# A nanobody against a bacterial iron-only hydrogenase system regulator

The surface covered by the binder was a mostly helical patch on a bacterial iron-only hydrogenase system regulator. It comprised parts of two helices, an adjoining loop and a nearby strand, and it mixed small and hydrophobic residues with charged ones, chiefly lysines.

Target sequence, possibly a single domain of the protein: MDLRIAIVGIIVEDIKVSDKVNEVLHEYSQYIEGRMGLPKVDENVNVISIVMKAPQDEISAMTGKIGMIENVNCKAVYSRA

Starting nanobody (VHH) sequence: QVQLVESGGGSVQAGGSLRLSCAASGSTLINYRIGWFRQAPGKEREGVAALLAKYDFTYYANSVKGRFTVSLDNAKNTVYLQMNSLKPEDTALYYCAAIDLDSNGPFSPSNFDYWGQGTQVTVSA

This is the structural model for those sequences.
């Protein structure tokens, strides 16, 4: 199974769901090479940037889970190789 | 294309339980993002519970967390919403909805493409 490298951007627009987002990120912690968080970028907006190295299915699973959380937007940008 | 049919609604007293069913045809639900939504009279349709069966993931609105459980029976291609400890505030028309697994967007009514007809749940005090 080939490993992919991705940057995953997460915009959290309700601090009440931050714990759920962090639960999902913890589930995939073995695949996370780096993480940057900027709290309160605006009144109720937190930003998280993740660098992942993982099989495609794992990246898709994490981003899919986070995207179904209310008031959270999540997108991945993949390396070409 | 997937078609969705809800059932299992009805009237129950506060503290009671109901189980809603959402039977799917035309496609298998494991390939979809699935949501339960509800609409009380005079209110906007709101998200209740979400399921990504392929990834064994669920999400619940705070108002129902701990009381409602969503699950999928793959063999019957049917999603269930088990509703326990029901309150009068849970009275609403409940909808099952789906969108392709690869689609993006938030857990909101405007993001879902396929809808059932709805099933009425009425909880009396």
């Amino acid at each position: 199974m080939d490993l992919r490298i991705a940057i995953v951007g997460i915009i959290v627009e309700d601090i009440k769901v931050s714990d759920k987002v962090n639960e999902v990120l913890h589930e995939y912690s073995q695949y996370i090479e780096g993480r940057m968080g900027l709290p309160k970028v605006d009144e109720n907006v937190n930003v998280i940037s993740i660098v992942m190295k993982a099989p495609q299915d794992e990246i898709s699973a994490m981003t899919g889970k986070i995207g179904m959380i209310e008031n959270v937007n999540c997108k991945a940008v993949y390396s070409r190789a | 294309q997937v078609q969705l049919v809800e059932s299992g609604g009805g009237s129950v007293q506060a503290g009671g339980s109901l189980r809603l069913s959402c039977a799917a045809s035309g496609s298998t639900l494991i390939n979809y993002r699935i949501g339960w939504f509800r609409q009380a009279p005079g209110k906007e349709r709101e998200g209740v519970a979400a399921l990504l069966a392929k990834y064994d993931f669920t999400y619940y609105a705070n108002s129902v967390k701990g009381r409602f459980t969503v699950s999928l029976d793959n063999a019957k291609n049917t999603v269930y919403l088990q509703m326990n400890s029901l309150k009068p505030e849970d009275t609403a028309l409940y909808y099952c909805a789906a969108i392709d697994l690869d689609s993006n967007g938030p857990f909101s009514p405007s993001n879902f493409d396929y809808w059932g007809q709805g099933t009425q749940v009425t909880v009396s005090a």

All structures and binding outcomes described here were computed, and none came from an assay. Residues are numbered sequentially along each chain, without an antibody numbering scheme. Each mutant was compared with the parent sequence, meaning the best design at that point. The starting nanobody could not be placed on the target with confidence.

## The CDR2 loop

The predicted outcome for F57E was a loss of affinity. The substitution exchanged an aromatic ring in CDR2, the binder's second complementarity-determining region, for a negatively charged carboxylate. Neither the parent sequence nor the mutant had a reliable binding mode, so the loss could not be traced to a contact.

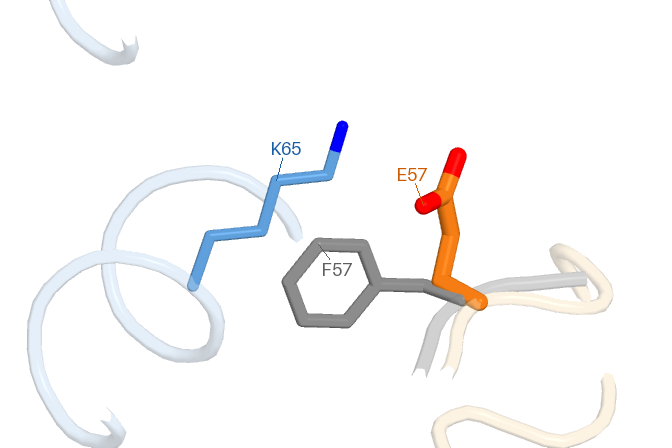
F57E near target Lys65, with the earlier binder laid onto the mutant's pose, the old side chain in gray, the new one in orange and the target in blue. Each close-up shows one of several predicted models, with close polar atoms joined by dashes; the discussion ignores those that don't recur across predictions.

The call for Y55Q was that predicted binding went down. Glutamine kept the hydrogen-bonding ability of binder Tyr55 but lacked its broad, flat ring. The ring may have been the useful part, although both complexes were too uncertain to show this.

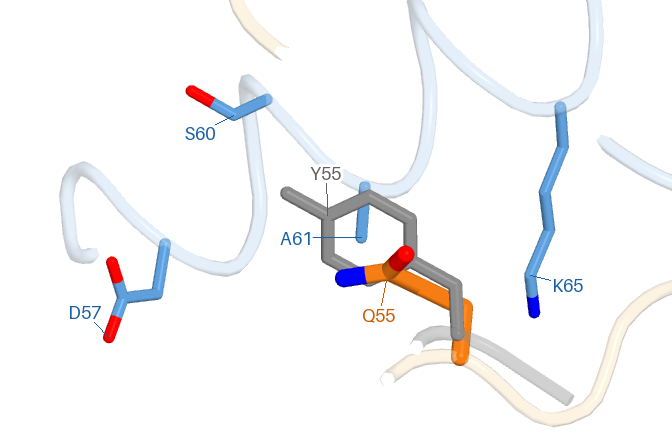
Y55Q with target Asp57, Ser60, Ala61 and Lys65.

The computed consequence of F57M was weakened binding, again without a dependable pose. Unlike glutamate, methionine kept binder position 57 hydrophobic. Its result suggested that charge was not the whole problem with F57E, and that the shape or rigidity of phenylalanine also mattered.

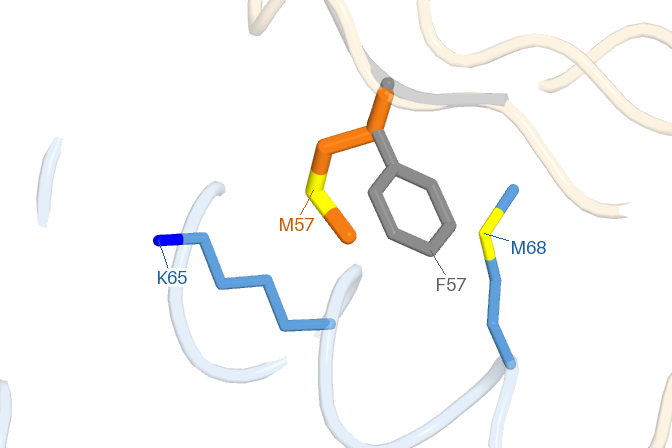
F57M with target Lys65 and Met68, the earlier binder superimposed on the mutant's pose.

For L52W, the model expected binding to fall. Binder Leu52 gave way to a much larger indole ring. The extra bulk may have been hard to accommodate, but the nanobody's placement remained unresolved and no particular clash could be identified.

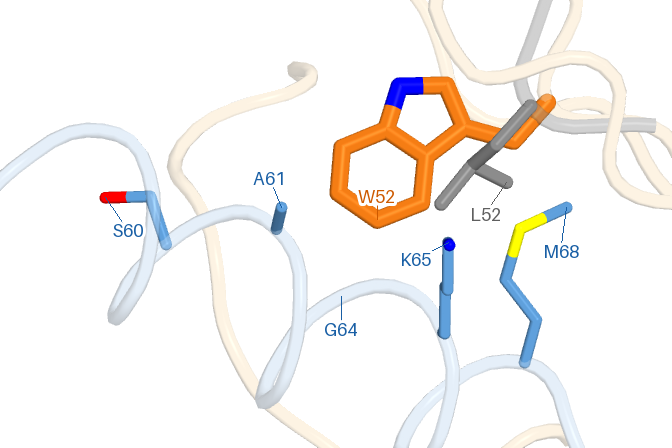
L52W with target Ser60, Ala61, Gly64, Lys65 and Met68.

A50V had a loss of affinity as its predicted outcome. Valine added two methyl groups to the small side chain of binder Ala50, a change that can disturb close packing. No trustworthy complex was available to check that explanation.

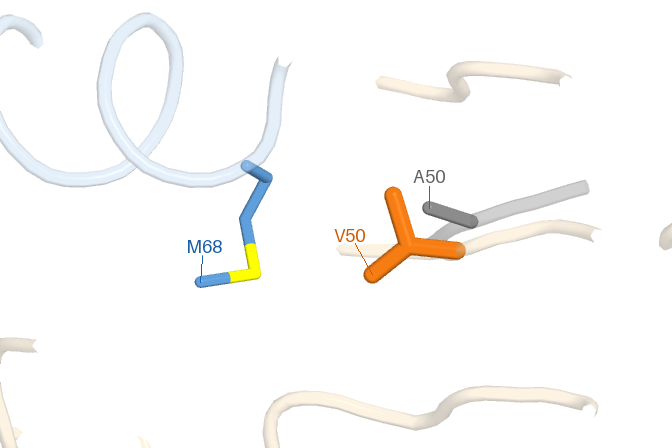
A50V with target Met68.

## CDR3 and the aromatic positions of CDR2

For F107I, the computed call was that binding was down. The substitution replaced a planar ring in the binder's CDR3 with a smaller, branched aliphatic group. Hydrophobicity alone seemed insufficient here, though the mutant had no settled pose from which to read contacts.

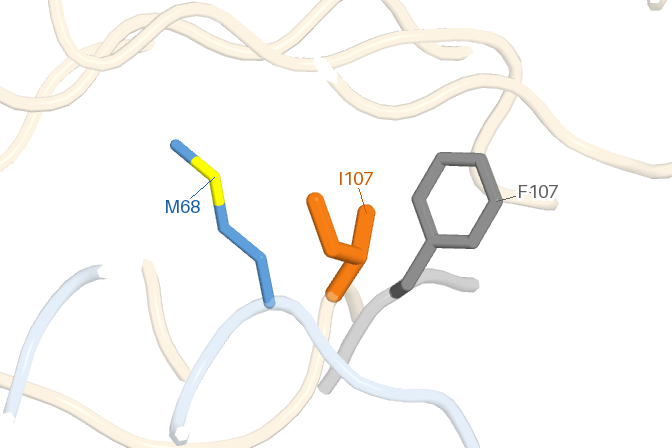
F107I with target Met68.

Weakened binding was the predicted consequence of F57L, and the docking stayed uncertain. Glutamate, methionine and leucine had now all fared worse than binder Phe57. Since all three removed the ring, the simplest inference was a preference for an aromatic side chain.

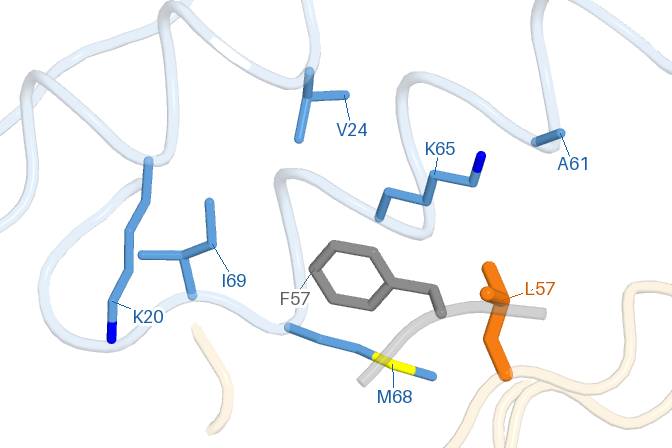
F57L with target Lys20, Val24, Ala61, Lys65, Met68 and Ile69.

With P106I, binding was expected to fall. Isoleucine released the backbone constraint of binder Pro106 while adding hydrophobic bulk to CDR3. Without a credible pose, these effects could not be separated.

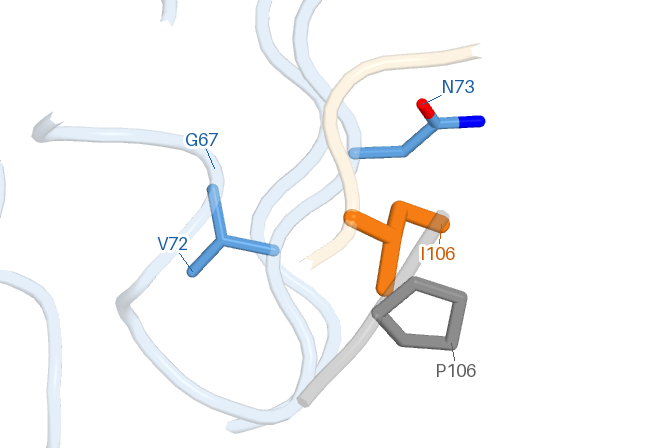
P106I with target Gly67, Val72 and Asn73.

The outcome predicted for Y59K was a loss of affinity. A flexible, positively charged chain replaced the phenol ring of binder Tyr59. Either losing the ring or bringing positive charge to a lysine-bearing surface could have been responsible, but the binding mode was still undefined. The starting design remained the parent sequence.

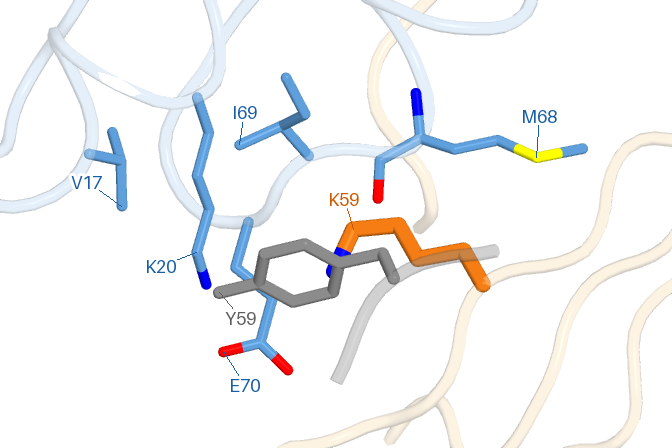
Y59K with target Val17, Lys20, Met68, Ile69 and Glu70.

The call for N104D was that predicted binding went up. Whereas the parent sequence had no reliable placement, this mutant docked with confidence, and binder Asp104 in CDR3 lay against target Lys75 and formed a salt bridge with it. Aspartate is almost the same size and shape as asparagine, so the new negative charge was the likely cause, perhaps by tethering the loop to the target's strand. N104D was carried forward.

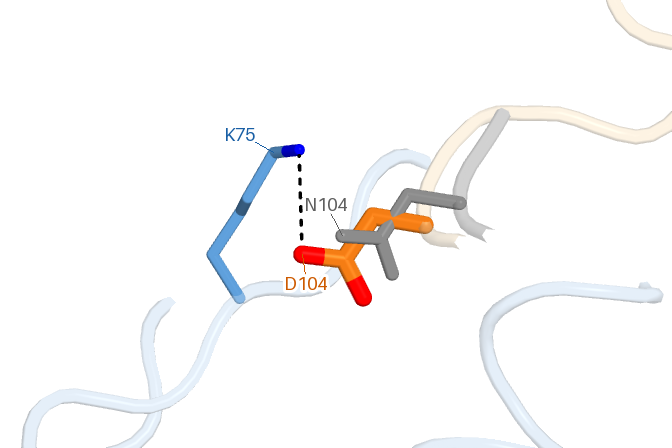
N104D with target Lys75.

## The target helix at Gly64 and Met68

The modelled consequence of R33Y was greatly weakened binding. In the parent sequence, Arg33 of CDR1 rested against target Met68, and with tyrosine in its place the complex lost its defined pose. Arginine can bend its long chain around neighbouring groups, and a rigid ring may have fitted less easily in this version of the binder.

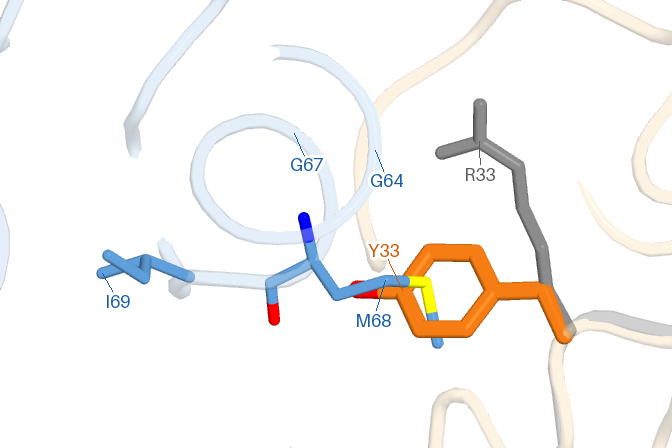
R33Y laid onto the parent sequence's pose, with target Gly64, Gly67, Met68 and Ile69.

For L52A, the model expected binding to fall sharply. Binder Leu52 had packed against target Gly64 and Met68, and the alanine mutant could no longer be placed reliably. Glycine has no side chain and leaves a shallow hollow on a helix, which leucine could probably cover but a methyl group could not reach.

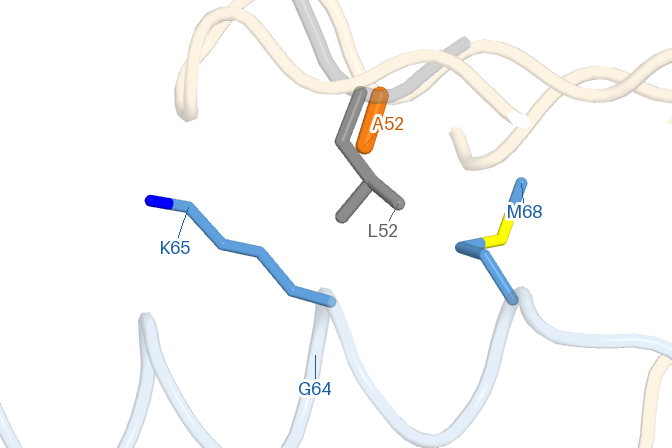
L52A with target Gly64, Lys65 and Met68.

The predicted outcome for L52I was a gain of affinity. Isoleucine met the same target residues as leucine, Gly64 and Met68, but hydrogen bonds appeared further along CDR2, from the backbone of binder Thr58 to target Lys20 and from binder Tyr59 to target Glu70. Branching closer to the backbone may have seated the loop better without changing side-chain volume. Together with the tryptophan and alanine mutants, this pointed to a medium-sized hydrophobic residue at position 52. L52I joined N104D in the parent sequence.

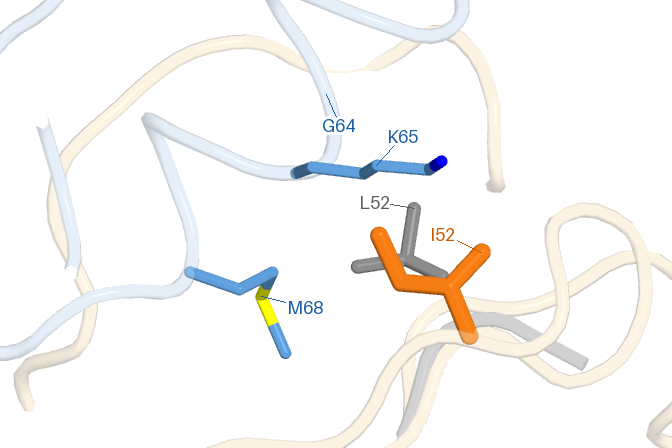
L52I with target Gly64, Lys65 and Met68.

When R33Y was made in the parent sequence carrying Ile52, the call was that predicted binding went far down. Binder Arg33 here contacted target Gly64 and Met68 and also donated a hydrogen bond to the Gly64 backbone. The tyrosine mutant again had no dependable pose, suggesting that the ring could not take over arginine's role in this setting.

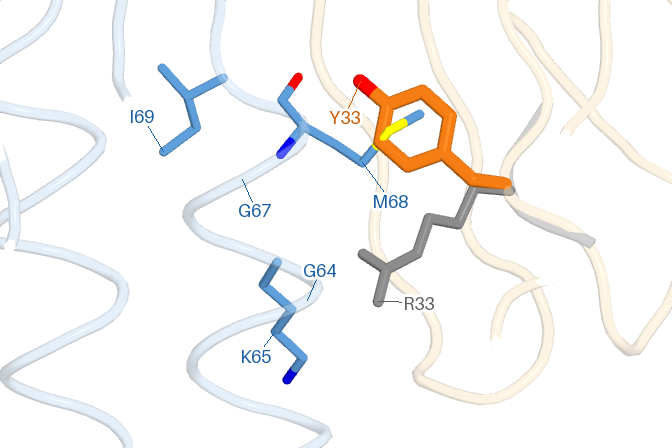
R33Y laid onto the pose of the Ile52 parent sequence, with target Gly64, Lys65, Gly67, Met68 and Ile69.

## CDR2 and the target segment from Met68 to Glu70

The computed consequence of Y59H was roughly preserved binding. Like binder Tyr59, histidine packed against target Ile69 and Glu70, and it formed a hydrogen bond to the Glu70 backbone. Elsewhere, binder Phe107 lost contact with Glu70. A smaller polar ring thus seemed able to do much the same job, but it offered no clear advantage and Tyr59 was kept.

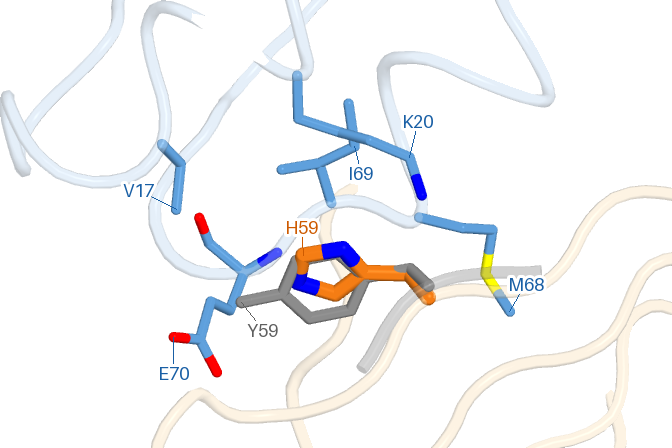
Y59H with target Val17, Lys20, Met68, Ile69 and Glu70.

For L51D, binding was expected to fall. Binder Leu51 only grazed target Met68, and aspartate made no consistent contact with the target, while the neighbouring Ile52 lost its packing against target Gly64. The cost was therefore probably indirect. Leucine may have supported CDR2 from within the nanobody, a role for which a charged group is poorly suited.

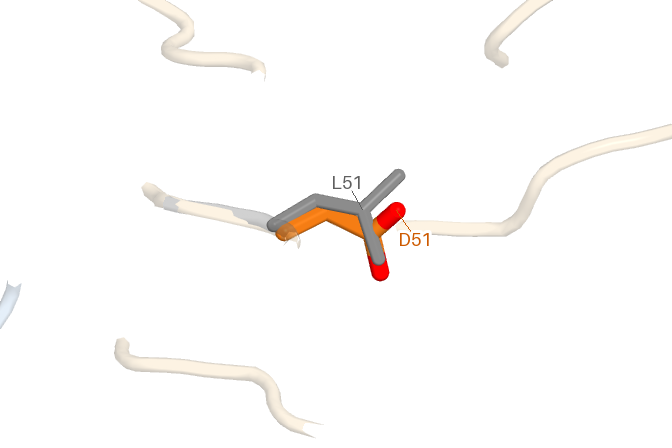
L51D, with no target residue near enough to be drawn.

Y59E gave a predicted loss of affinity. Glutamate formed a salt bridge with target Lys20 and still touched Ile69, but it gave up tyrosine's packing and hydrogen bond with Glu70. Binder Phe57 also parted from target Ile69, binder Phe107 from Glu70, and the binder's Thr58 backbone lost its hydrogen bond to Lys20.

In the binder's CDR3, Asp104 and Gly105 gained hydrogen bonds to the backbones of target Ala76 and Cys74 respectively, and Pro106 settled against target Asn73. The nanobody appeared to have shifted toward CDR3, with the new contacts failing to make up for those lost. The parent sequence was unchanged.

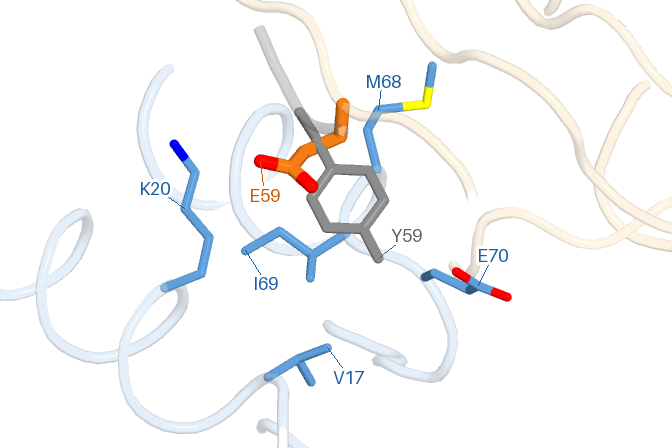
Y59E with target Val17, Lys20, Met68, Ile69 and Glu70.

## CDR3 and CDR1 around target Gly67 and Met68

The call for P106S was that predicted binding went up. Binder Pro106 had only brushed target Gly67, Val72 and Asn73, and serine made similarly faint contact with Gly67 and Val72. Nearby, however, the backbone of binder Asp104 gained a hydrogen bond to target Lys75. A small, polar residue may have let CDR3 relax against the strand. Isoleucine had fared worse at this position, albeit in the starting design, so removing proline was probably not sufficient by itself. P106S was carried forward.

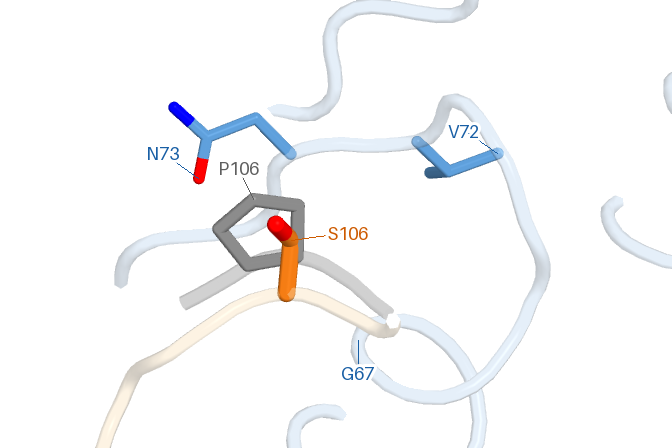
P106S with target Gly67, Val72 and Asn73.

In the parent sequence carrying Ser106, the modelled consequence of R33Y was strengthened binding. Binder Arg33 had contacted only target Met68, whereas tyrosine lay across both Gly64 and Met68, as suits a flat ring over a glycine. Binder Ile52 gained packing against target Lys65, although the backbone hydrogen bond between binder Asp104 and target Lys75 was lost.

This mutant differed from the preceding R33Y mutant only by P106S, so the value of tyrosine depended on a residue in another loop. A more pliable CDR3 may have made room for the ring, but the contacts did not establish a mechanism. R33Y was retained.

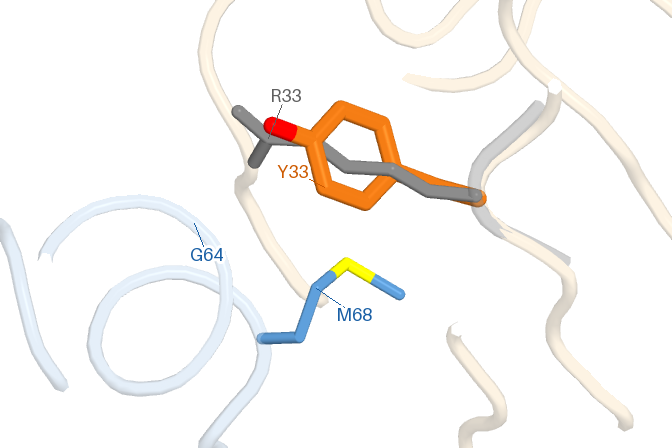
R33Y in the Ser106 parent sequence, with target Gly64 and Met68.

## The whole interface

The best design overall combined R33Y, L52I, N104D and P106S. It was predicted to bind far better than the starting nanobody, and its interface was modelled with confidence.

Final nanobody sequence: QVQLVESGGGSVQAGGSLRLSCAASGSTLINYYIGWFRQAPGKEREGVAALIAKYDFTYYANSVKGRFTVSLDNAKNTVYLQMNSLKPEDTALYYCAAIDLDSDGSFSPSNFDYWGQGTQVTVSA

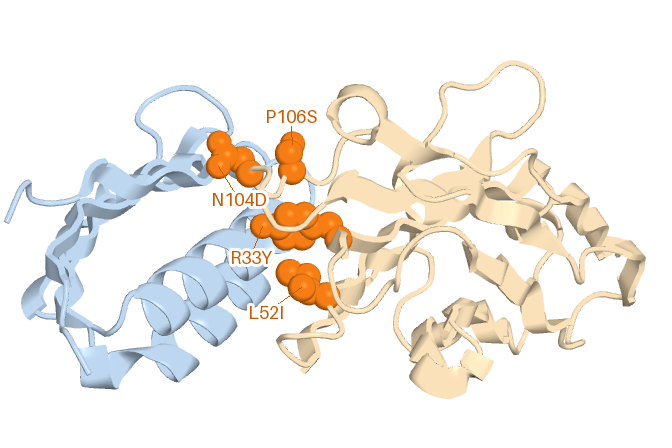
The whole final complex, with the target in pale blue, the binder in pale orange and the side chains that differ from the start as orange spheres.

## What the target surface wants from a binder

The predictions favored a hydrophobic, largely aromatic enclosure for target Met68, supplied by binder Tyr33, Ala50, Ile52, Phe107 and Phe112. Position 52 did best with isoleucine, and both a much smaller and a much larger residue fared worse than leucine. Alanine was preferred to valine at position 50, and phenylalanine to isoleucine at position 107, whose backbone also hydrogen-bonded to that of target Gly67. Tyrosine was favored at position 33 only alongside Ser106; with Pro106, arginine was far better.

Along CDR2, the predictions favored rings. In the final complex, binder Tyr55 covered target Ala61 and Lys65, and binder Phe57 lay against target Lys20 and Lys65, whose long hydrocarbon stems can serve as packing surfaces. Binder Tyr59 contacted target Val17, Lys20, Ile69 and Glu70 and hydrogen-bonded to Glu70, while the adjacent Thr58 backbone bonded to Lys20. Histidine was tolerated at position 59. In CDR3, the favored arrangement was an aspartate at position 104 paired with target Lys75, and a small, polar serine at position 106.

The changes to avoid, according to the predictions, were ring removal at binder positions 55, 57, 59 and 107, added bulk at 50, 52 and 106, truncation at 52, and charge at 51, 57 and 59. Many of these were examined only in the starting design, whose pose was uncertain, and a substitution could behave differently once other positions had changed. Added charge was favored opposite target Lys75, where it preserved side-chain shape, but not opposite Lys20, where the salt bridge came at the expense of aromatic packing.